User: A lone phenylalanine stands out among the aliphatic and polar residues of this helical site, on a TraR/DksA family transcriptional regulator from Rubrobacteraceae. What makes a minibinder suit it?

Target: MSDGGIDRRFVERQRQRLLQLKEELERIQSGVEEDQRERREEGDFTQHDRGDQSQYLFSRSMDATLGEQVDRRLEEVNRALQKIEEGSYGVCDDTGERIPRGRLEAVPEAVRTLEAQQRYERERRPPA

Starting binder: SSFPPSPSSEILMDLFAELLQKMLGRPVDVPEDDLRAAVEYAEKNGNIHKGFQKLLDKYKKQQ

Computed backbone of the complex, before any changes:
């Protein structure tokens, strides 16, 4: 849309930020996979009764949670890029309300208002 | 760009904050400076695990 609530210059800037964000999320994903491989080769999976249980649980939880978080943010980045192509960037996927510009500046991959995002996460129940 | 938070640093800061809450099992308000320090350590050493471990050790002691 021409210069309604979100102008073309803002959208073009956000497109570049999203492309850079995508590249960096992919780099983080690769780093997580590399750390995971290094721990396996070094025997980071030691198990002892008390002190080592926290380290074991940390390693398993960290790997699973980071992988899920990175995947989720990549999906949102790709969806936001798609919305730029469709002309709907800045419009909440769930409610059709406008996403405040301040939120888009802080979170360029935002596809929901903050309230809609909180509701979405409660109903979806993120994996552990 | 390279002086202010980079996009990669901000992403890791958000991920560390979420991970910390999950591992502690409670909400935690983590100052941005603490998140940034942990992320900078992770990036400097090329090891996300070690950067997060520093953060976890600090906040595991607080009740």
């Amino acid at each position: 849309m021409s210069d309604g609530g979100i102008d073309r210059r803002f959208v073009e800037r956000q497109r570049q930020r999203l492309l850079q964000l995508k590249e960096e999320l992919e780099r983080i994903q690769s780093g997580v996979e590399e750390d995971q491989r290094e721990r396996r080769e070094e025997g980071d999976f030691t198990q002892h009764d008390r002190g080592d249980q926290s380290q074991y649980l940390f390693s398993r939880s960290m790997d699973a949670t980071l992988g899920e978080q990175v995947d989720r943010r990549l999906e949102e980045v790709n969806r936001a890029l798609q919305k730029i192509e469709e002309g709907s960037y800045g419009v909440c996927d769930d409610t059709g309300e406008r996403i405040p510009r301040g939120r888009l500046e802080a979170v360029p991959e935002a596809v929901r208002t903050l309230e809609a995002q909180q509701r979405y996460e409660r109903e979806r129940r993120p994996p552990a | 760009s390279s002086f202010p938070p980079s996009p990669s640093s901000e992403i890791l800061m958000d991920l560390f904050a979420e991970l910390l809450q999950k591992m502690l099992g409670r909400p935690v308000d983590v100052p941005e400076d603490d998140l940034r320090a942990a992320v900078e350590y992770a990036e400097k050493n090329g090891n996300i695990h070690k950067g997060f471990q520093k953060l976890l050790d600090k906040y595991k002691k607080q009740q």

Model: Every structure and outcome here is computed, with nothing measured in a lab. The binder's first helix lies along target L21, E24, I28, L66 and Q69. Its third reaches target D35, M62 and that phenylalanine, F58.

User: Does the first trial, I11E with E18Y and M23W, make a better binder?

Model: No, a worse one is predicted, with no reliable pose. Binder I11 rests on target L21, E24 and I28, E18 pairs with target R72, and M23 touches target F58. Any of the replacements could be responsible.

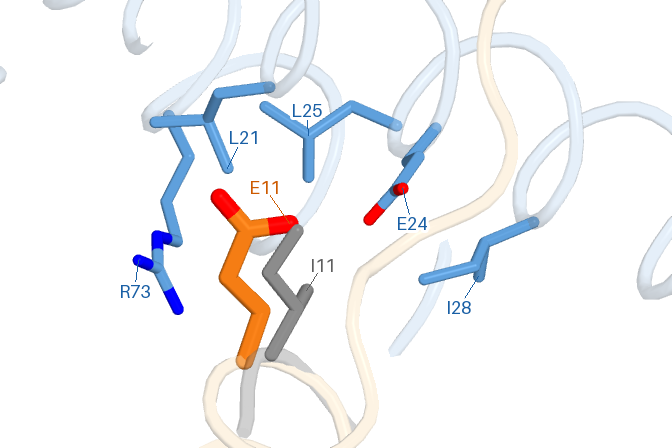
I11E is overlaid on the earlier pose near target L21, E24 and I28, with the old side chain gray, the new orange and the target blue. Dashes in these pictures mark polar contacts in a single prediction; only those that persist from model to model count as bonds in the text.

User: Which way does I11Q alone move binding?

Model: Downward in the prediction, and the pose is again uncertain. Polar glutamine probably cannot stand in for isoleucine against the target's greasy L21 and I28.

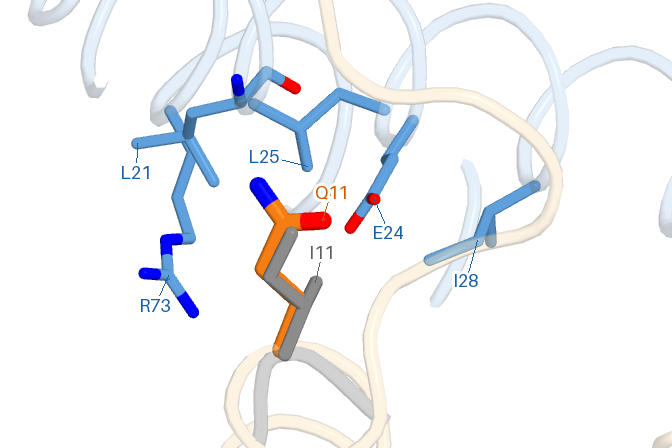
I11Q is overlaid on the earlier pose near target L21, E24 and I28.

User: How does H49R rank against the best design so far?

Model: They look equivalent in the model. Arginine keeps the backbone hydrogen bond to target D35 and the contact with M62, but trades histidine's hydrogen bond to target R39 for a meeting of like charges.

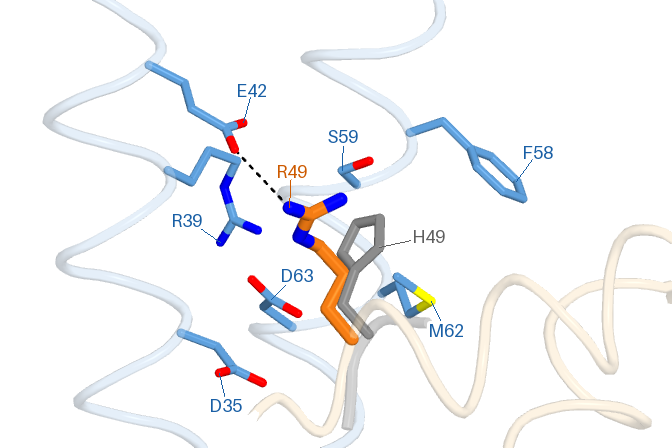
H49R is shown with target D35, R39 and M62.

User: Suppose D14E, N47S and H49R come together. Is binding predicted to drop?

Model: No, it's predicted to rise, and all three carry forward. The longer E14 forms a salt bridge with target R73, which aspartate only grazes. Loop residue S47 gains a hydrogen bond to target D35, and R49 reaches target D63. Since H49R alone is neutral, the others probably matter, though neither is isolated.

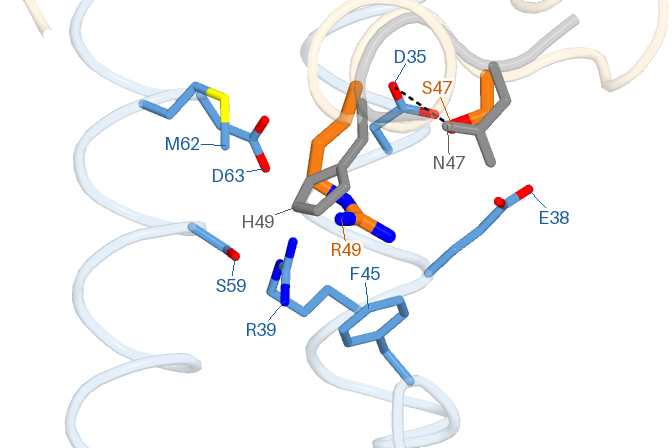
H49R and N47S are shown with target D35, R39 and D63.

User: Do I11Y, E14Q and M23E improve on that?

Model: No, the prediction is far worse, without a trustworthy pose. They enlarge a packed binder residue, remove the charge facing target R73 and put an acid by target F58 and M62. Their effects cannot be separated.

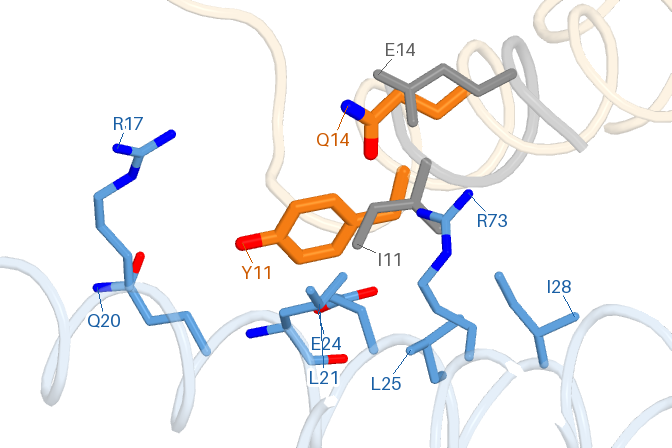
I11Y and E14Q are shown with target L21, I28 and R73.

User: In which direction does Q53M take binding?

Model: Neither way, by the prediction. Both side chains merely brush target M62, so extra hydrophobicity seems to have little to work on.

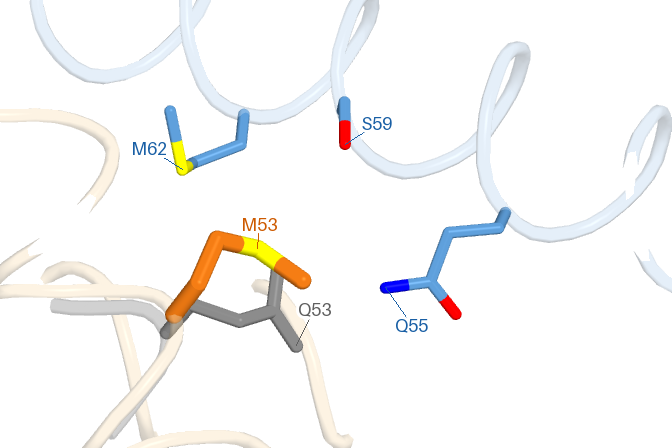
Q53M is shown with target Q55, S59 and M62.

User: Which binds more strongly, the best design so far or one with P7I, L19F and I48V?

Model: The best design so far is predicted to, and the variant has no dependable pose. Binder P7 hardly meets the target, while L19 sits against target T65 and L66, and I48 against target I28 and G31. Crowding at 19 or lost packing at 48 are possible causes.

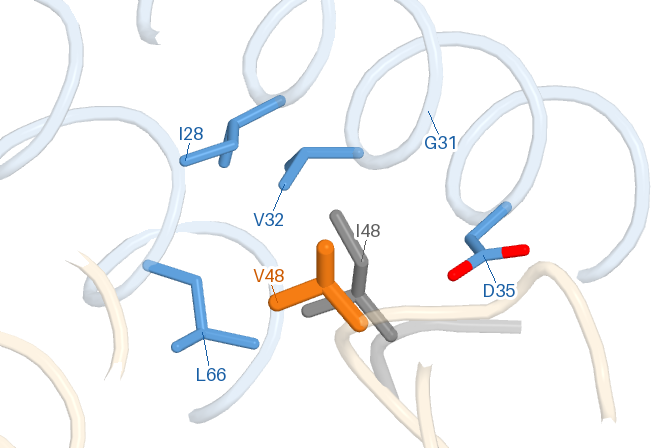
I48V is shown with target I28, G31 and V32.

User: With L15V, is binding expected to fall?

Model: Yes, it's predicted to fall, and the pose becomes uncertain. Binder L15 touches target I28 here, and valine may be too short to fill the space.

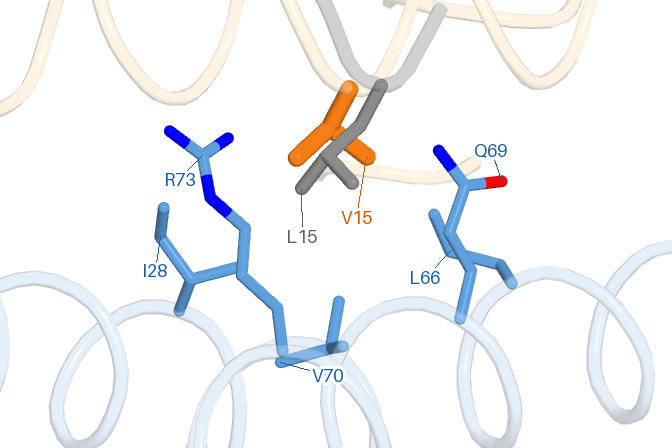
L15V is shown with target I28, L66 and V70.

User: Does S47D make a better binder?

Model: No, a worse one in the model. Serine's hydrogen bond to target D35 gives way to an acid facing an acid. Binder I48 and R49 also lose their backbone bonds to D35, suggesting that repulsion unsettles this whole stretch.

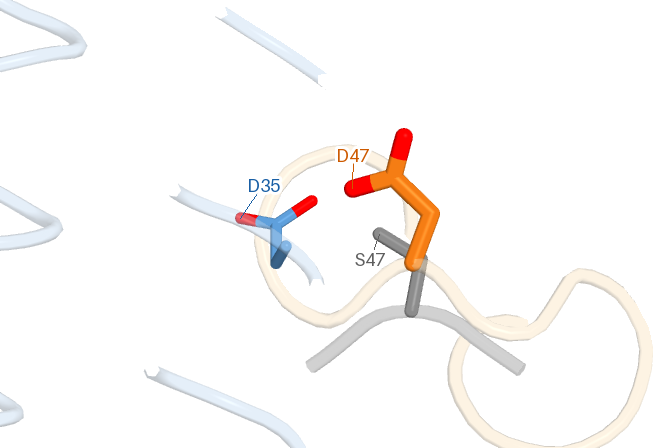
S47D is shown with target D35.

User: Which way does binding go with E14K, L19F and R49F?

Model: Predicted binding deteriorates. K14 loses the salt bridge to target R73, although F19 adds contact with target Q69, and F49 with target S59 and L66. Wider contact is no guarantee of a gain, and no single replacement can be blamed.

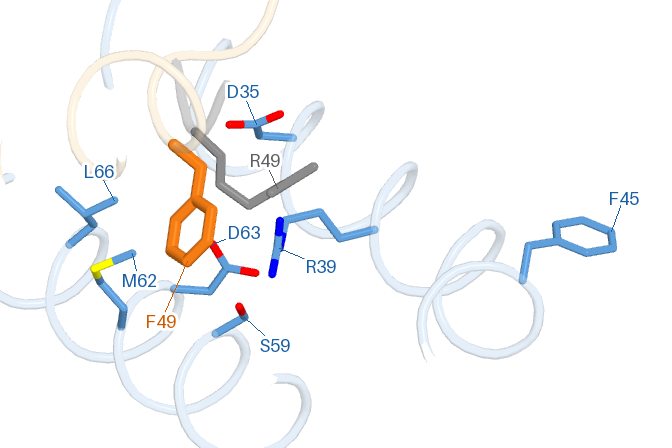
R49F is shown with target D35, M62 and L66.

User: How does L19A rank against the best design so far?

Model: The variant appears stronger in the model and takes over. Alanine gives up most of leucine's contact with target T65 and L66, but binder L15 now meets target Q69 and V70, and binder F16 meets L66. The smaller residue may let the helix settle more snugly.

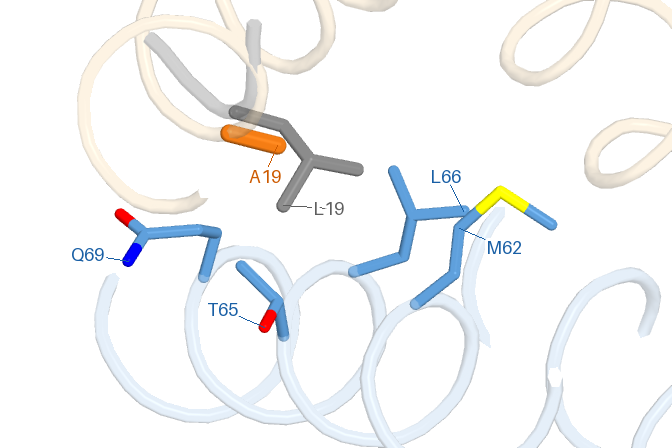
L19A is shown with target T65, L66 and Q69.

User: Assume L15I is added. Is binding predicted to drop?

Model: No, it's predicted to rise sharply, so I15 stays. It keeps target Q69 and V70 and lets go of I28, while binder R49 gains contact with target S59 and a hydrogen bond to the backbone of D35. Isoleucine branches like valine but has leucine's size, which may fit better, though the contacts hardly explain so large a gain.

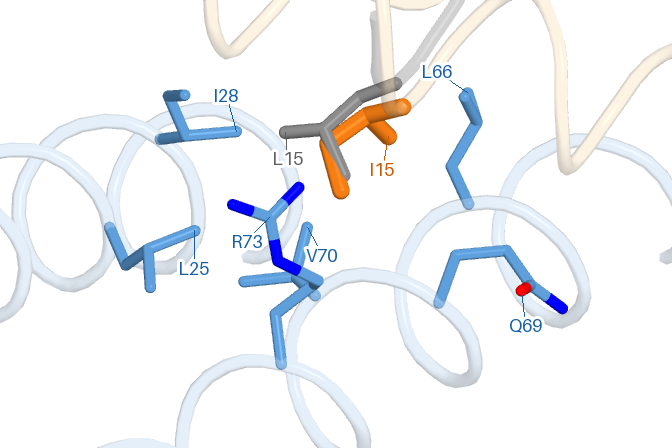
L15I is shown with target I28, Q69 and V70.

User: Does L56R improve the binder?

Model: No, it's predicted to be far worse. Leucine covers target F58 and M62, whereas arginine keeps only F58, and binder R49 loses its newest contacts. A charge probably suits this greasy patch poorly.

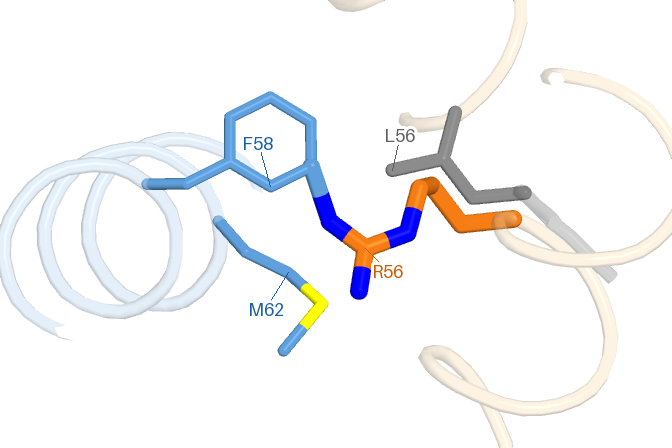
L56R is shown with target F58 and M62.

User: And the direction for L56M?

Model: No change is predicted. Methionine covers target F58 and M62 as leucine does, consistent with a need for hydrophobic character more than one exact shape.

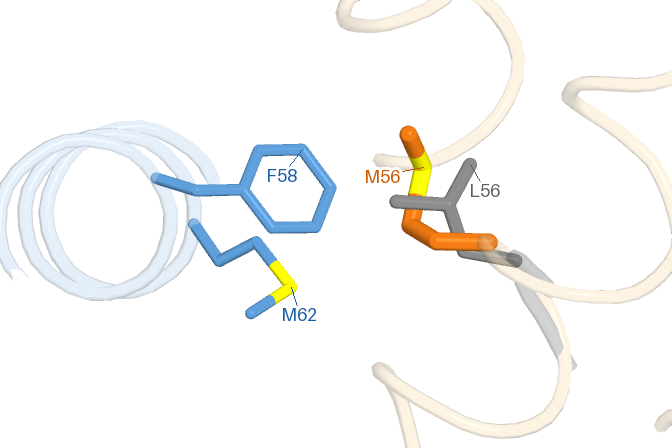
L56M is shown with target F58 and M62.

User: Which is stronger, S8R or the best design so far?

Model: The best design so far, by the prediction. Arginine touches target E24 as serine does, but comes close to target R27, which likely repels it.

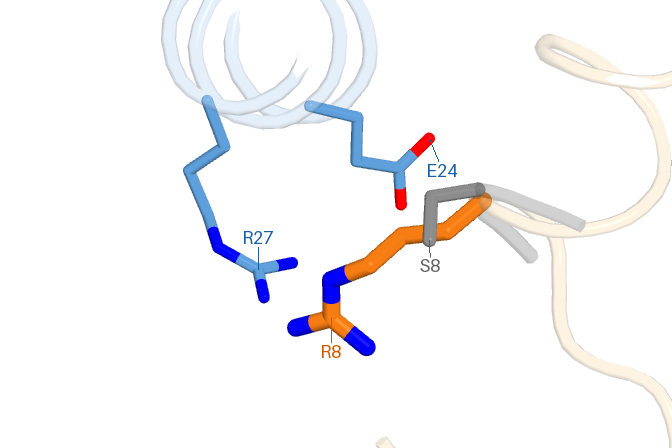
S8R is shown with target E24 and R27.

User: Would S8N lower predicted binding?

Model: No, it's predicted to stay level. Uncharged asparagine only skims target E24, so serine's contact there seems dispensable.

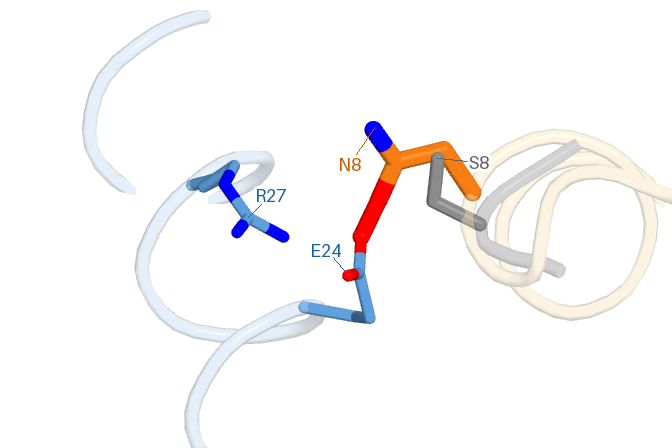
S8N is shown with target E24 and R27.

User: Do R49K, F52Y and Q53N make a better binder?

Model: No, a much worse one is predicted. Lysine lacks arginine's salt bridge to target D63, its bond to the backbone of D35 and its packing on S59 and M62. Binder Y52 still meets target M62 and L66, and N53 still meets M62. That points toward R49K without isolating it.

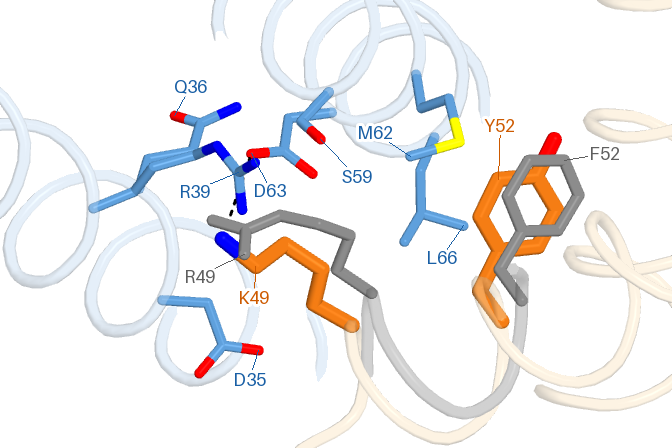
R49K and F52Y are shown with target D35, M62, D63 and L66.

User: Which way does A19W shift binding?

Model: Steeply downward in the prediction, leaving no credible pose. Alanine sits lightly by target T65, L66 and Q69, where tryptophan probably has no room. That fits the earlier gain from shrinking leucine.

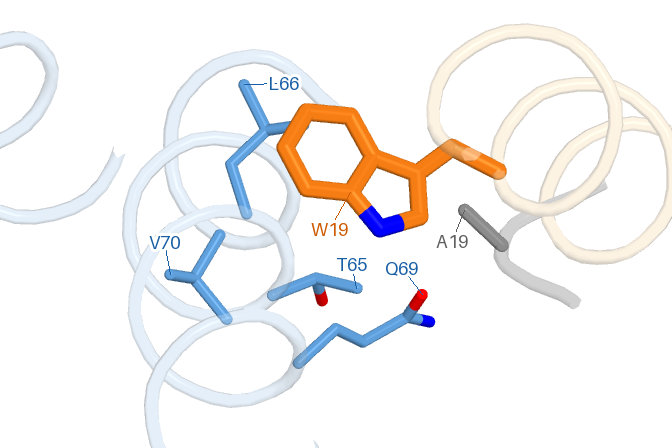
A19W is shown with target T65, L66 and Q69.

User: How do L12D, E14R and I48L together rank against the best design so far?

Model: Far below it in the model, with the pose unresolved. An acid replaces a leucine on target I28, a positive charge replaces the partner of target R73, and the side chain on target I28, G31 and V32 changes shape. Each could contribute.

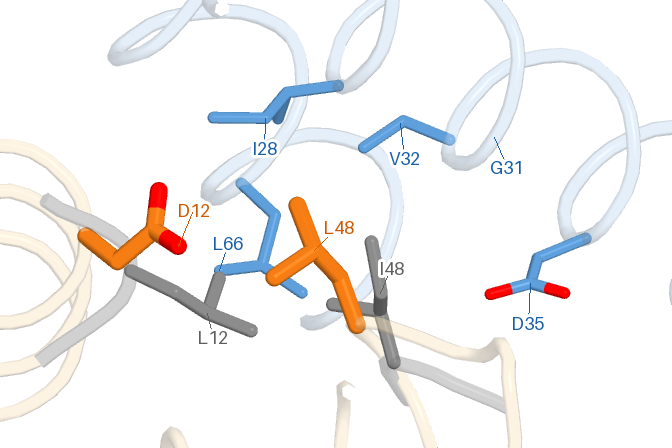
I48L and L12D are shown with target I28, G31 and V32.

User: Which design comes out best overall?

Model: The one carrying D14E, L15I, L19A, N47S and H49R. It is predicted to bind far better than the start, with a confidently modelled interface.

Final binder: SSFPPSPSSEILMEIFAEALQKMLGRPVDVPEDDLRAAVEYAEKNGSIRKGFQKLLDKYKKQQ

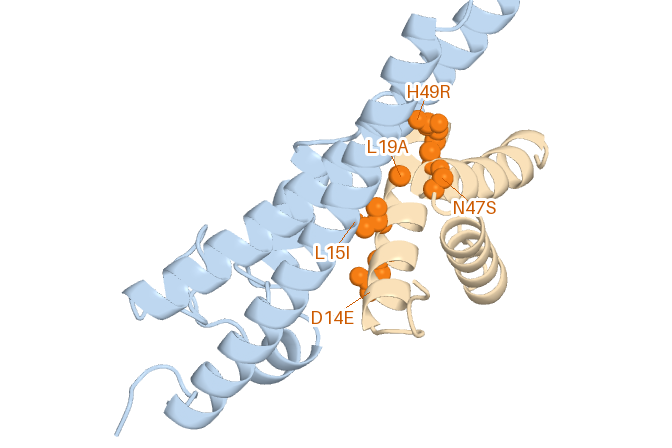
The whole final complex shows the target in pale blue and the binder in pale orange, with side chains that differ from the start as orange spheres.

User: So what does this target want from a binder?

Model: The predictions favor fitted hydrophobic side chains: isoleucine at binder 11 against target L21 and I28, isoleucine at 15 against target Q69 and V70, and leucine or methionine at 56 over target F58 and M62. A small alanine at 19 appears to help the helix seat. Binder L12, F16, I48 and F52 add packing, though none is tested alone.

Among polar contacts, they favor serine at binder 47 and the backbone of 48 and 49 bonding to target D35. On evidence from combined replacements, they also favor glutamate at 14 facing target R73 and arginine at 49 reaching target D63.

They disfavor a polar side chain at binder 11, valine at 15, bulk at 19, arginine at 56, and like charges facing the target's R27 from position 8 or its D35 from position 47.